# Minibinder variants against Cmr5

The starting design is a 90-residue helical minibinder that lays its first and third helices against a mostly helical face of bacterial Cmr5, a protein of the CRISPR type III-B/RAMP module.

Target sequence: MTAIRDHQRAILAERHVRTVSERSTDAKAYGAICMKLPILVHQAGLAPALHHVAQLSKTAKREILDHLAEQLLKGGLLQDGTKDGLLRYSRDANATQVLAATREVQRCLQWYRAFAKTILQVEPGEDE

Starting design: DDDEDYALDEIFQAIINFMDKIVDEISNGSDGDTGIENVERMMDRMTNSVLELLKNHGLEEYKDDVEELLELFGRVVLYAIERRRRRRRR

Here is the predicted structure of the unmutated complex.
């Protein structure tokens, strides 16, 4: 089950990042947030990190929330696979659920980071 | 099953690590055809190493899933190389 889940995470992440690539004006901003969000989650926790992203002015940066909501829906952690559903869950879930969701988000973001570097060609040195 | 999950997690993490090195070669490596050949060799080494890890851990039932993922990465790498070549032609 879990091995298939990582394959599913990667397929969906590639699809999401490729779709962003087809919209050339905003791709760099999306790629930048893919690089930053794992750090924000680690430093600030899941709910503060997600709500910070939700308040960013660029629509392209906020799209990662839609993508993560879909990931958590497919991973069985979320019943409402929308951005607002993800944000609400991050606030209302108990400690065990938040820990599981945080681990799932970090696992997914490894794939988004990898595809942002390759497909969107975001400079690795800028975030290293 | 838990041991199997940990081994698969390590294999997927290895794939991500290989991809980081391949991205660095695409970005910073030798120019022209020599750089492309280096990337192709790195992709081959990744494929062989990952499939050998699956075999050594007795995880051959996941070979098809892993090969599909490696094919996906190959297409992504080719796309990245082709975009750089198109920029050079323009």
């Amino acid at each position: 089950m879990t091995a298939i889940r990582d394959h599913q995470r990667a397929i969906l992440a590639e699809r999401h990042v490729r779709t962003v690539s087809e919209r050339s004006t905003d791709a760099k901003a999306y790629g930048a947030i893919c690089m930053k969000l794992p750090i924000l989650v680690h430093q600030a926790g899941l709910a503060p990190a997600l709500h910070h992203v939700a308040q960013l002015s660029k629509t392209a940066k906020r799209e990662i929330l839609d993508h993560l909501a879909e990931q958590l829906l497919k991973g069985g952690l979320l019943q409402d696979g929308t951005k607002d559903g993800l944000l609400r869950y991050s606030r209302d879930a108990n400690a065990t659920q938040v820990l599981a969701a945080t681990r799932e988000v970090q696992r997914c973001l490894q794939w988004y980071r990898a595809f942002a570097k390759t497909i969107l060609q975001v400079e690795p040195g800028e975030d290293e | 099953d838990d041991d199997e999950d940990y081994a698969l997690d390590e294999i997927f993490q290895a794939i991500i690590n290989f991809m980081d090195k391949i991205v660095d070669e695409i970005s910073n490596g030798s120019d022209g055809d020599t750089g492309i050949e280096n990337v192709e060799r790195m992709m081959d080494r990744m494929t062989n190493s990952v499939l050998e890890l699956l075999k050594n851990h007795g995880l051959e039932e996941y070979k098809d899933d892993v090969e599909e993922l490696l094919e996906l990465f190959g297409r992504v790498v080719l796309y990245a190389i082709e975009r750089r070549r198109r920029r050079r032609r323009r």

The binder's Phe12, Ile16, Leu69, Phe73 and Val76 cover a nonpolar patch formed by the target's Trp111, Phe115, Thr118 and Ile119. On either side, binder Asp9 and Asp20 form salt bridges with target Arg107 and Lys117. All structures and all effects of mutations described here are computed, not measured.

Variant 1. Benchmarked against the starting design, the Ser27→Arg variant ranks about equally for predicted binding. Ser27, on helix 1, has no lasting contact with the target. Arginine reaches far enough to form a salt bridge with target Glu123 and hydrogen-bond to the backbone of Lys117, Gln121 and Val122. Such exposed polar contacts may only repay the cost of displacing water. The mutation is not kept.

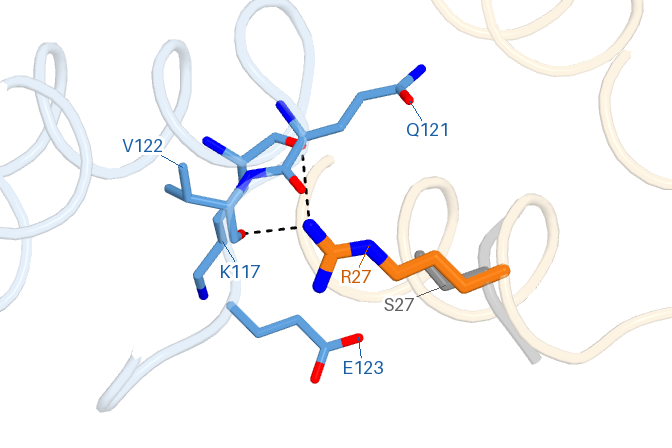
Ser27→Arg near target Lys117, Gln121, Val122 and Glu123, with the old side chain gray, the new one orange and target residues blue. Throughout, dashed lines are the polar contacts of just the one model drawn; the text counts only contacts that most of the models share.

Variant 2. It would seem that Ile15→Lys leaves predicted affinity far lower. Ile15, on helix 1, makes no regular target contact, and the variant cannot be placed reliably, so the contacts offer no explanation. Losing a nonpolar side chain might unsettle the helix packing in this design. Ile15 stays.

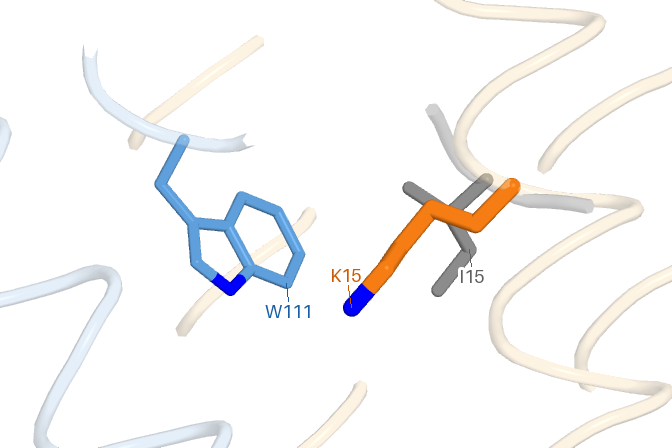
Ile15→Lys laid onto the earlier design's pose, beside target Trp111.

Variant 3. With Leu72→Phe, the result is predicted to be a looser binder than the running best. Leu72, on helix 3, rests against target Glu14. The phenylalanine variant has no dependable pose, which leaves open whether the larger ring itself is at fault. The starting design remains the running best.

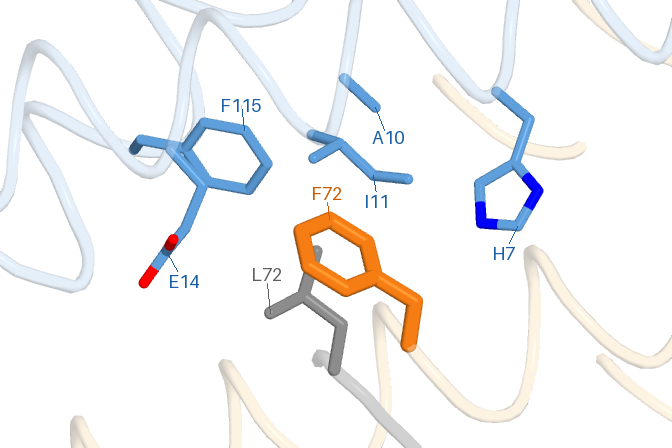
Leu72→Phe among target His7, Ala10, Ile11, Glu14 and Phe115.

Variant 4. The variant combining Asp9→Ser, Val23→Leu and Leu69→Ala is expected to lose a great deal of affinity. Serine cannot keep the salt bridge to target Arg107, leucine adds bulk where Val23 meets Lys117 and Thr118, and alanine shortens a side chain lying on Trp111. The pose is uncertain and no mutation can be singled out. All are dropped.

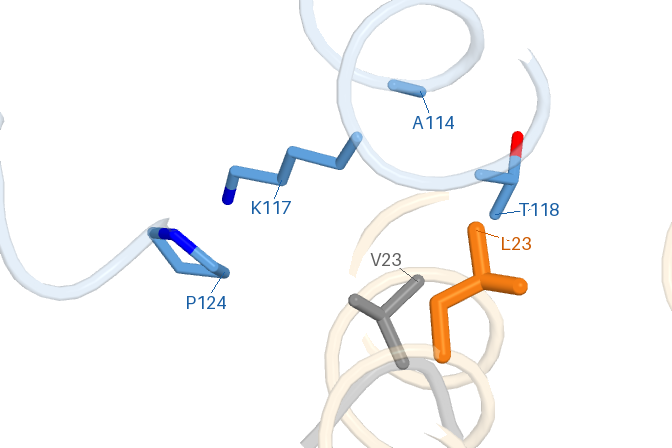
Val23→Leu laid onto the earlier design's pose, with target Ala114, Lys117, Thr118 and Pro124.

Variant 5. The Val23→Ala, Ser27→Arg and Val39→Ala variant binds the target better in the predictions. Ala23 still touches target Lys117 and Thr118, and Arg27 pairs with Glu123, although binder Val76 slips off Thr118. Position 39, on helix 2, stays out of the interface. Since Arg27 alone made little difference, the gain probably involves one or both alanines, perhaps by letting helix 1 settle closer. This becomes the running best.

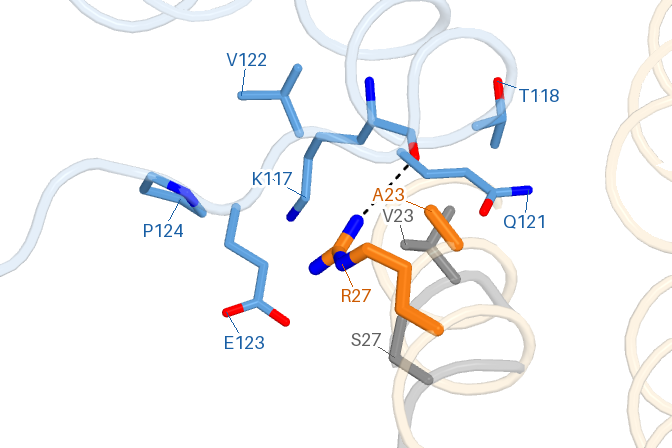
Ser27→Arg and Val23→Ala with target Lys117, Thr118 and Gln121 through Pro124.

Variant 6. Together, Asp5→Glu, Glu68→Ala and Tyr79→Gln leave the modelled interaction about as strong as before. Binder Asp5 gives up a hydrogen bond to target Thr2, and Ala68 only grazes His7, where the glutamate lay against it. Gln79 retains neither the tyrosine's hydrogen bond to Ser21 nor its packing on Ile119. These rim contacts appear dispensable here, and the running best is unchanged.

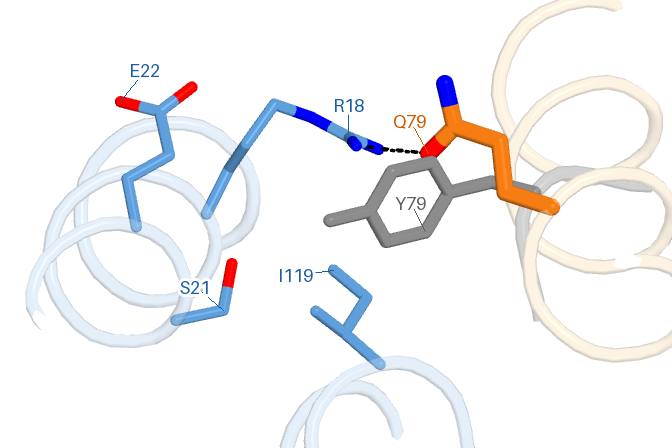
Tyr79→Gln near target Arg18, Ser21, Glu22 and Ile119.

Variant 7. Set against the running best, Asp24→Glu ranks about equally for predicted binding. Asp24, on helix 1, forms a salt bridge with target Lys117 that the longer glutamate does not maintain. That pairing seems to contribute little, possibly because it is exposed to solvent. Asp24 is retained.

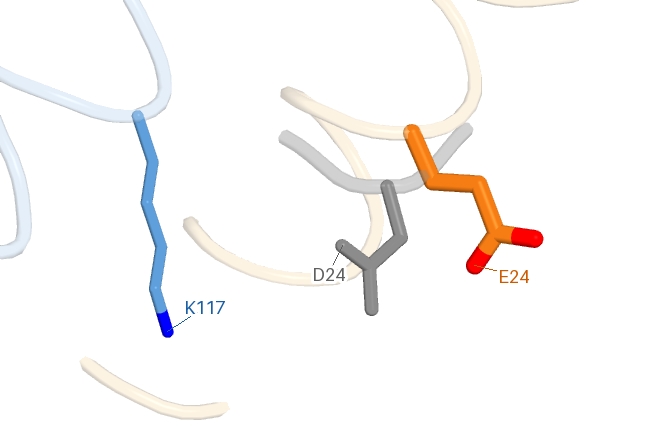
Asp24→Glu beside target Lys117.

Variant 8. Asp65→Ser, Leu69→Ala and Val76→Thr, all on helix 3, appear to leave computed affinity far lower. Ser65 settles against target Ile4, and position 69 touches His7 with either side chain. Thr76 stays on Phe115 and Ile119 but loses the valine's contact with Glu14, while helix 1 slips off target Ala3. A hydroxyl pressed against nonpolar side chains is a plausible cost, though it is not tested separately. The set is discarded.

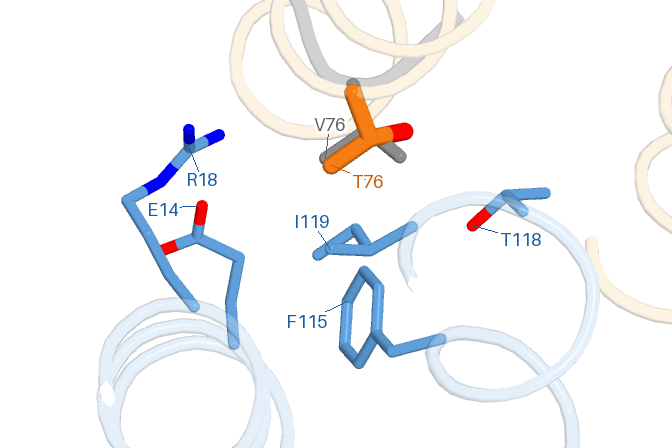
Val76→Thr with target Glu14, Arg18, Phe115, Thr118 and Ile119.

Variant 9. Next come Val76→Leu, Tyr79→Trp and Arg87→Ser, which give a much looser predicted binder than the running best. Leu76 keeps target Phe115 and Ile119 but, like threonine, loses Glu14. Trp79 lies on Ile119 without the hydrogen bond to Ser21, and Ser87 gives up the arginine's bond to Gln121. Enlarging neighboring side chains may crowd helix 3 against the target. None is carried forward.

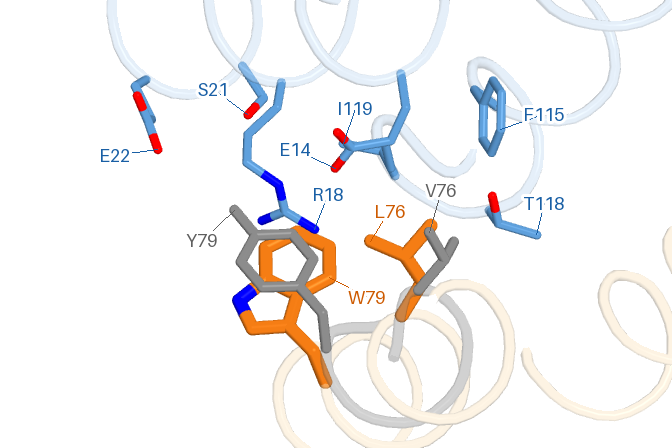
Val76→Leu and Tyr79→Trp with target Glu14, Arg18, Ser21, Glu22, Phe115, Thr118 and Ile119.

Variant 10. The Ile15→Leu variant is expected to keep roughly the affinity of the running best. In this design Ile15 touches target Trp111, whereas leucine makes no lasting contact. The isoleucine's touch on the ring therefore seems to add little. The running best stands.

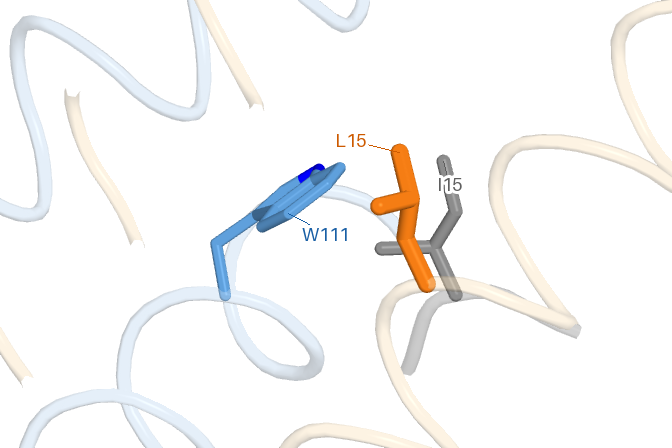
Ile15→Leu next to target Trp111.

Variant 11. The Arg87→Ala variant is predicted to bind about as well. Alanine removes the hydrogen bond from the end of helix 3 to target Gln121. That bond is evidently minor, which suggests that variant 9 suffered mainly from its mutations at 76 or 79. Arg87 stays.

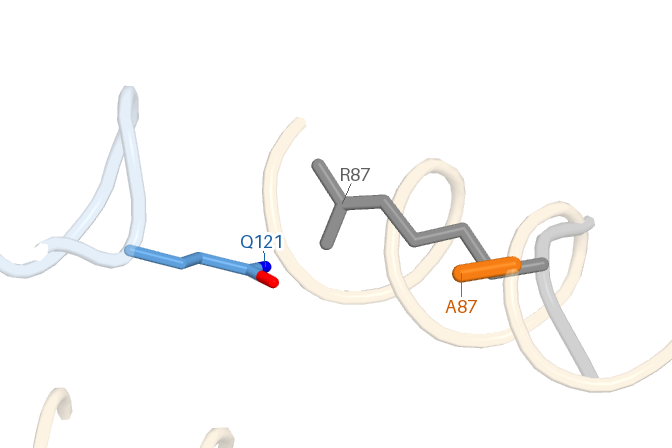
Arg87→Ala near target Gln121.

Variant 12. The thing to know about Leu72→Phe, made now in the running best, is that it strengthens the predicted interaction. Leucine contacts target Ile11 and Glu14, and the ring extends this to Ala10 and Phe115, covering more nonpolar surface. Around target Gln121, binder Ile26 and Arg27 gain contacts as Ala80 and Arg87 lose theirs. The same mutation fared worse in the starting design, so the mutations from variant 5 presumably allow a fit that accommodates the ring. Phe72 joins the running best.

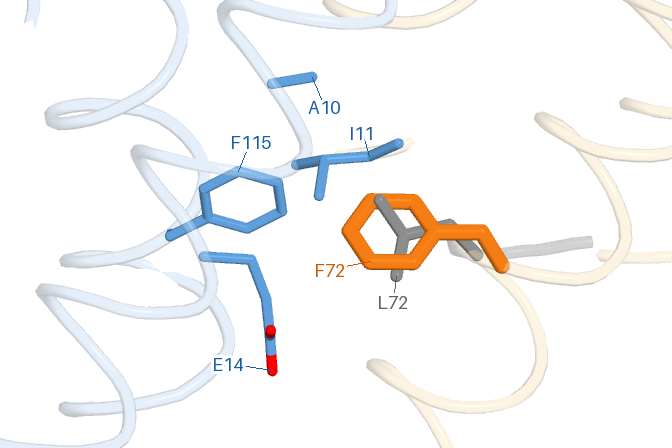
Leu72→Phe with target Ala10, Ile11, Glu14 and Phe115.

Variant 13. Compared with the running best, the Met19→Gln, Asp65→Val and Arg87→Asp variant ranks far lower for predicted binding. Met19 lies on target Thr118, Asp65 skims Ala3, Ile4 and His7, and Arg87 now has no partner. No trustworthy pose emerges. Making position 19 polar beside the nonpolar patch could be costly, but the other mutations cannot be excluded. All are dropped.

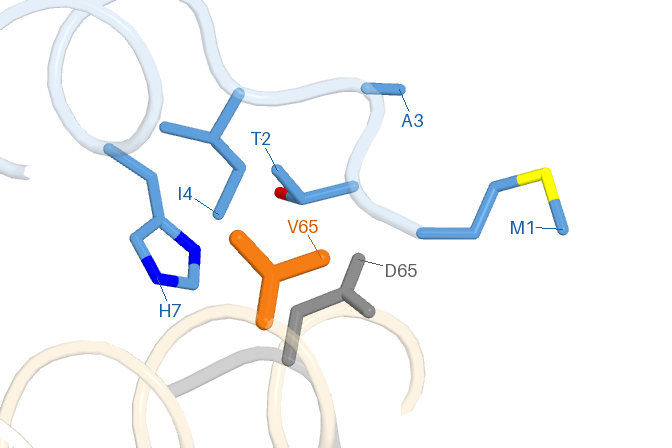
Asp65→Val laid onto the earlier design's pose, with target Met1 through Ile4 and His7.

Variant 14. It would seem that Leu69→Ala, on its own, leaves predicted affinity higher. Both side chains touch target His7, but with alanine the binder's Phe12 also reaches His7, Asp65 meets Ile4 and Phe73 meets Ala10. Some rim contacts with Gln121 and Glu22 disappear. The smaller residue probably lets helix 3 sit closer. Its earlier showings, in variants 4 and 8, came with other mutations and without Phe72. Ala69 is carried forward.

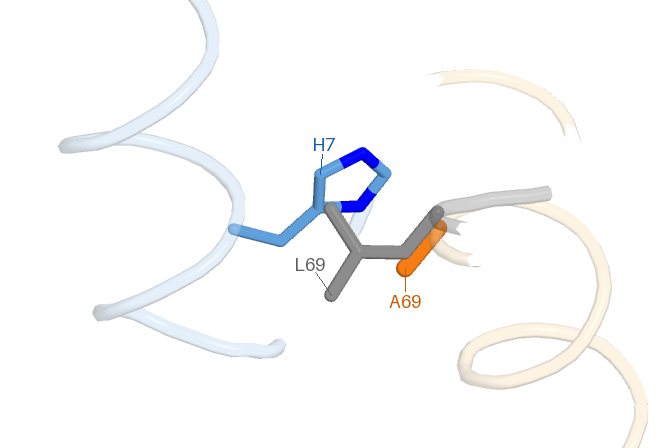
Leu69→Ala against target His7.

Variant 15. Under evaluation are Leu8→Phe, Ile16→Leu and Arg75→Lys, and the result is a far looser binder in the predictions. Beforehand, binder Leu8 just brushes target Ile4, Ile16 sits on Gln110 and Trp111, and Arg75 has no regular contact. The variant's placement is too uncertain to show which mutation matters. The running best is unchanged.

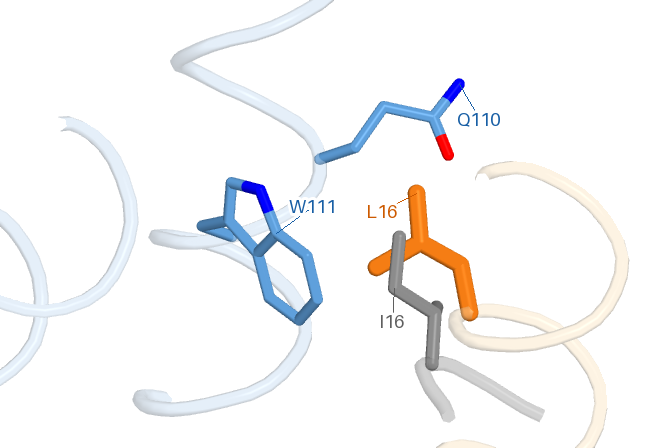
Ile16→Leu beside target Gln110 and Trp111.

Variant 16. The Ile15→Lys, Ile16→Leu and Tyr79→Gln variant is expected to gain affinity, and it becomes the running best. The binder shifts on the target. Lys15 lies along target Trp111 and forms a salt bridge with Asp6, a pairing suited to its nonpolar stem and charged tip. Leu16 keeps Gln110 and trades Trp111 for Arg113. Gln79 hydrogen-bonds to Arg18 in place of the tyrosine's contacts with Arg18, Ser21 and Ile119. Binder Asp5 now pairs with Arg103 and Arg107, and Asp9 no longer sits near the like charge of target Asp6. Each mutation appeared earlier without a gain, so the benefit likely depends on the combination and the new pose.

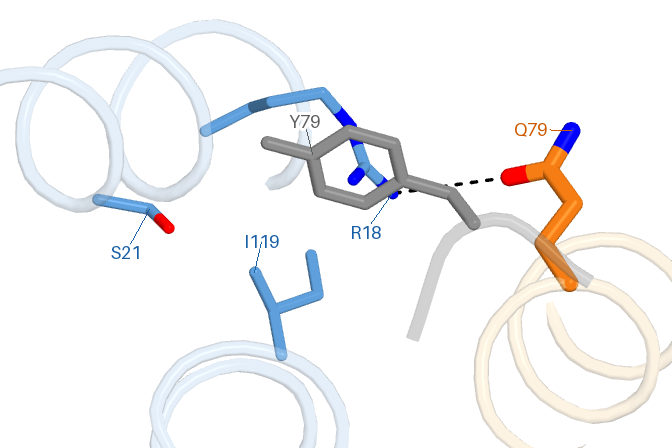
Tyr79→Gln with target Arg18, Ser21 and Ile119.

Variant 16 is the best design overall, with a confidently modelled interface and far better predicted binding than the start. It carries Ile15→Lys, Ile16→Leu, Val23→Ala, Ser27→Arg, Val39→Ala, Leu69→Ala, Leu72→Phe and Tyr79→Gln.

Final design: DDDEDYALDEIFQAKLNFMDKIADEIRNGSDGDTGIENAERMMDRMTNSVLELLKNHGLEEYKDDVEEALEFFGRVVLQAIERRRRRRRR

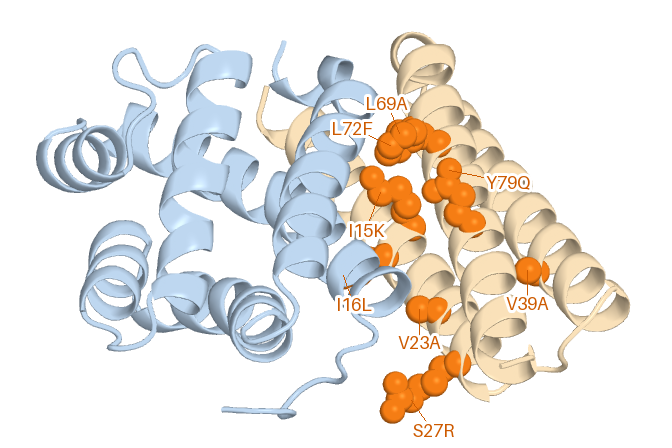
The whole final complex, with the target pale blue, the binder pale orange and side chains that differ from the start as orange spheres.

The predictions favor a closely fitted nonpolar center. Binder Phe72 covers target Ala10, Ile11 and Phe115, Met19 and Phe73 lie on Trp111, and Val76 meets Phe115 and Ile119. Small residues suit the close approaches, with Ala69 against His7 and, less certainly, Ala23 against Lys117.

Around that center, the favored design complements the target's charges. Binder Asp5 and Asp9 face Arg103 and Arg107, Asp20 faces Arg113 and Lys117, Lys15 faces Asp6, and Arg27 faces Glu123. Individual rim contacts from positions 24, 27 and 87 change predicted binding little.

The predictions argue against a polar or larger residue at 76, added bulk at 23, a polar residue at 19 and removing the acid at 9, although each was seen only alongside other mutations. They also favor judging a side chain in its surroundings, since Phe72 and Lys15 both lower predicted binding in the starting design and both belong to the best one.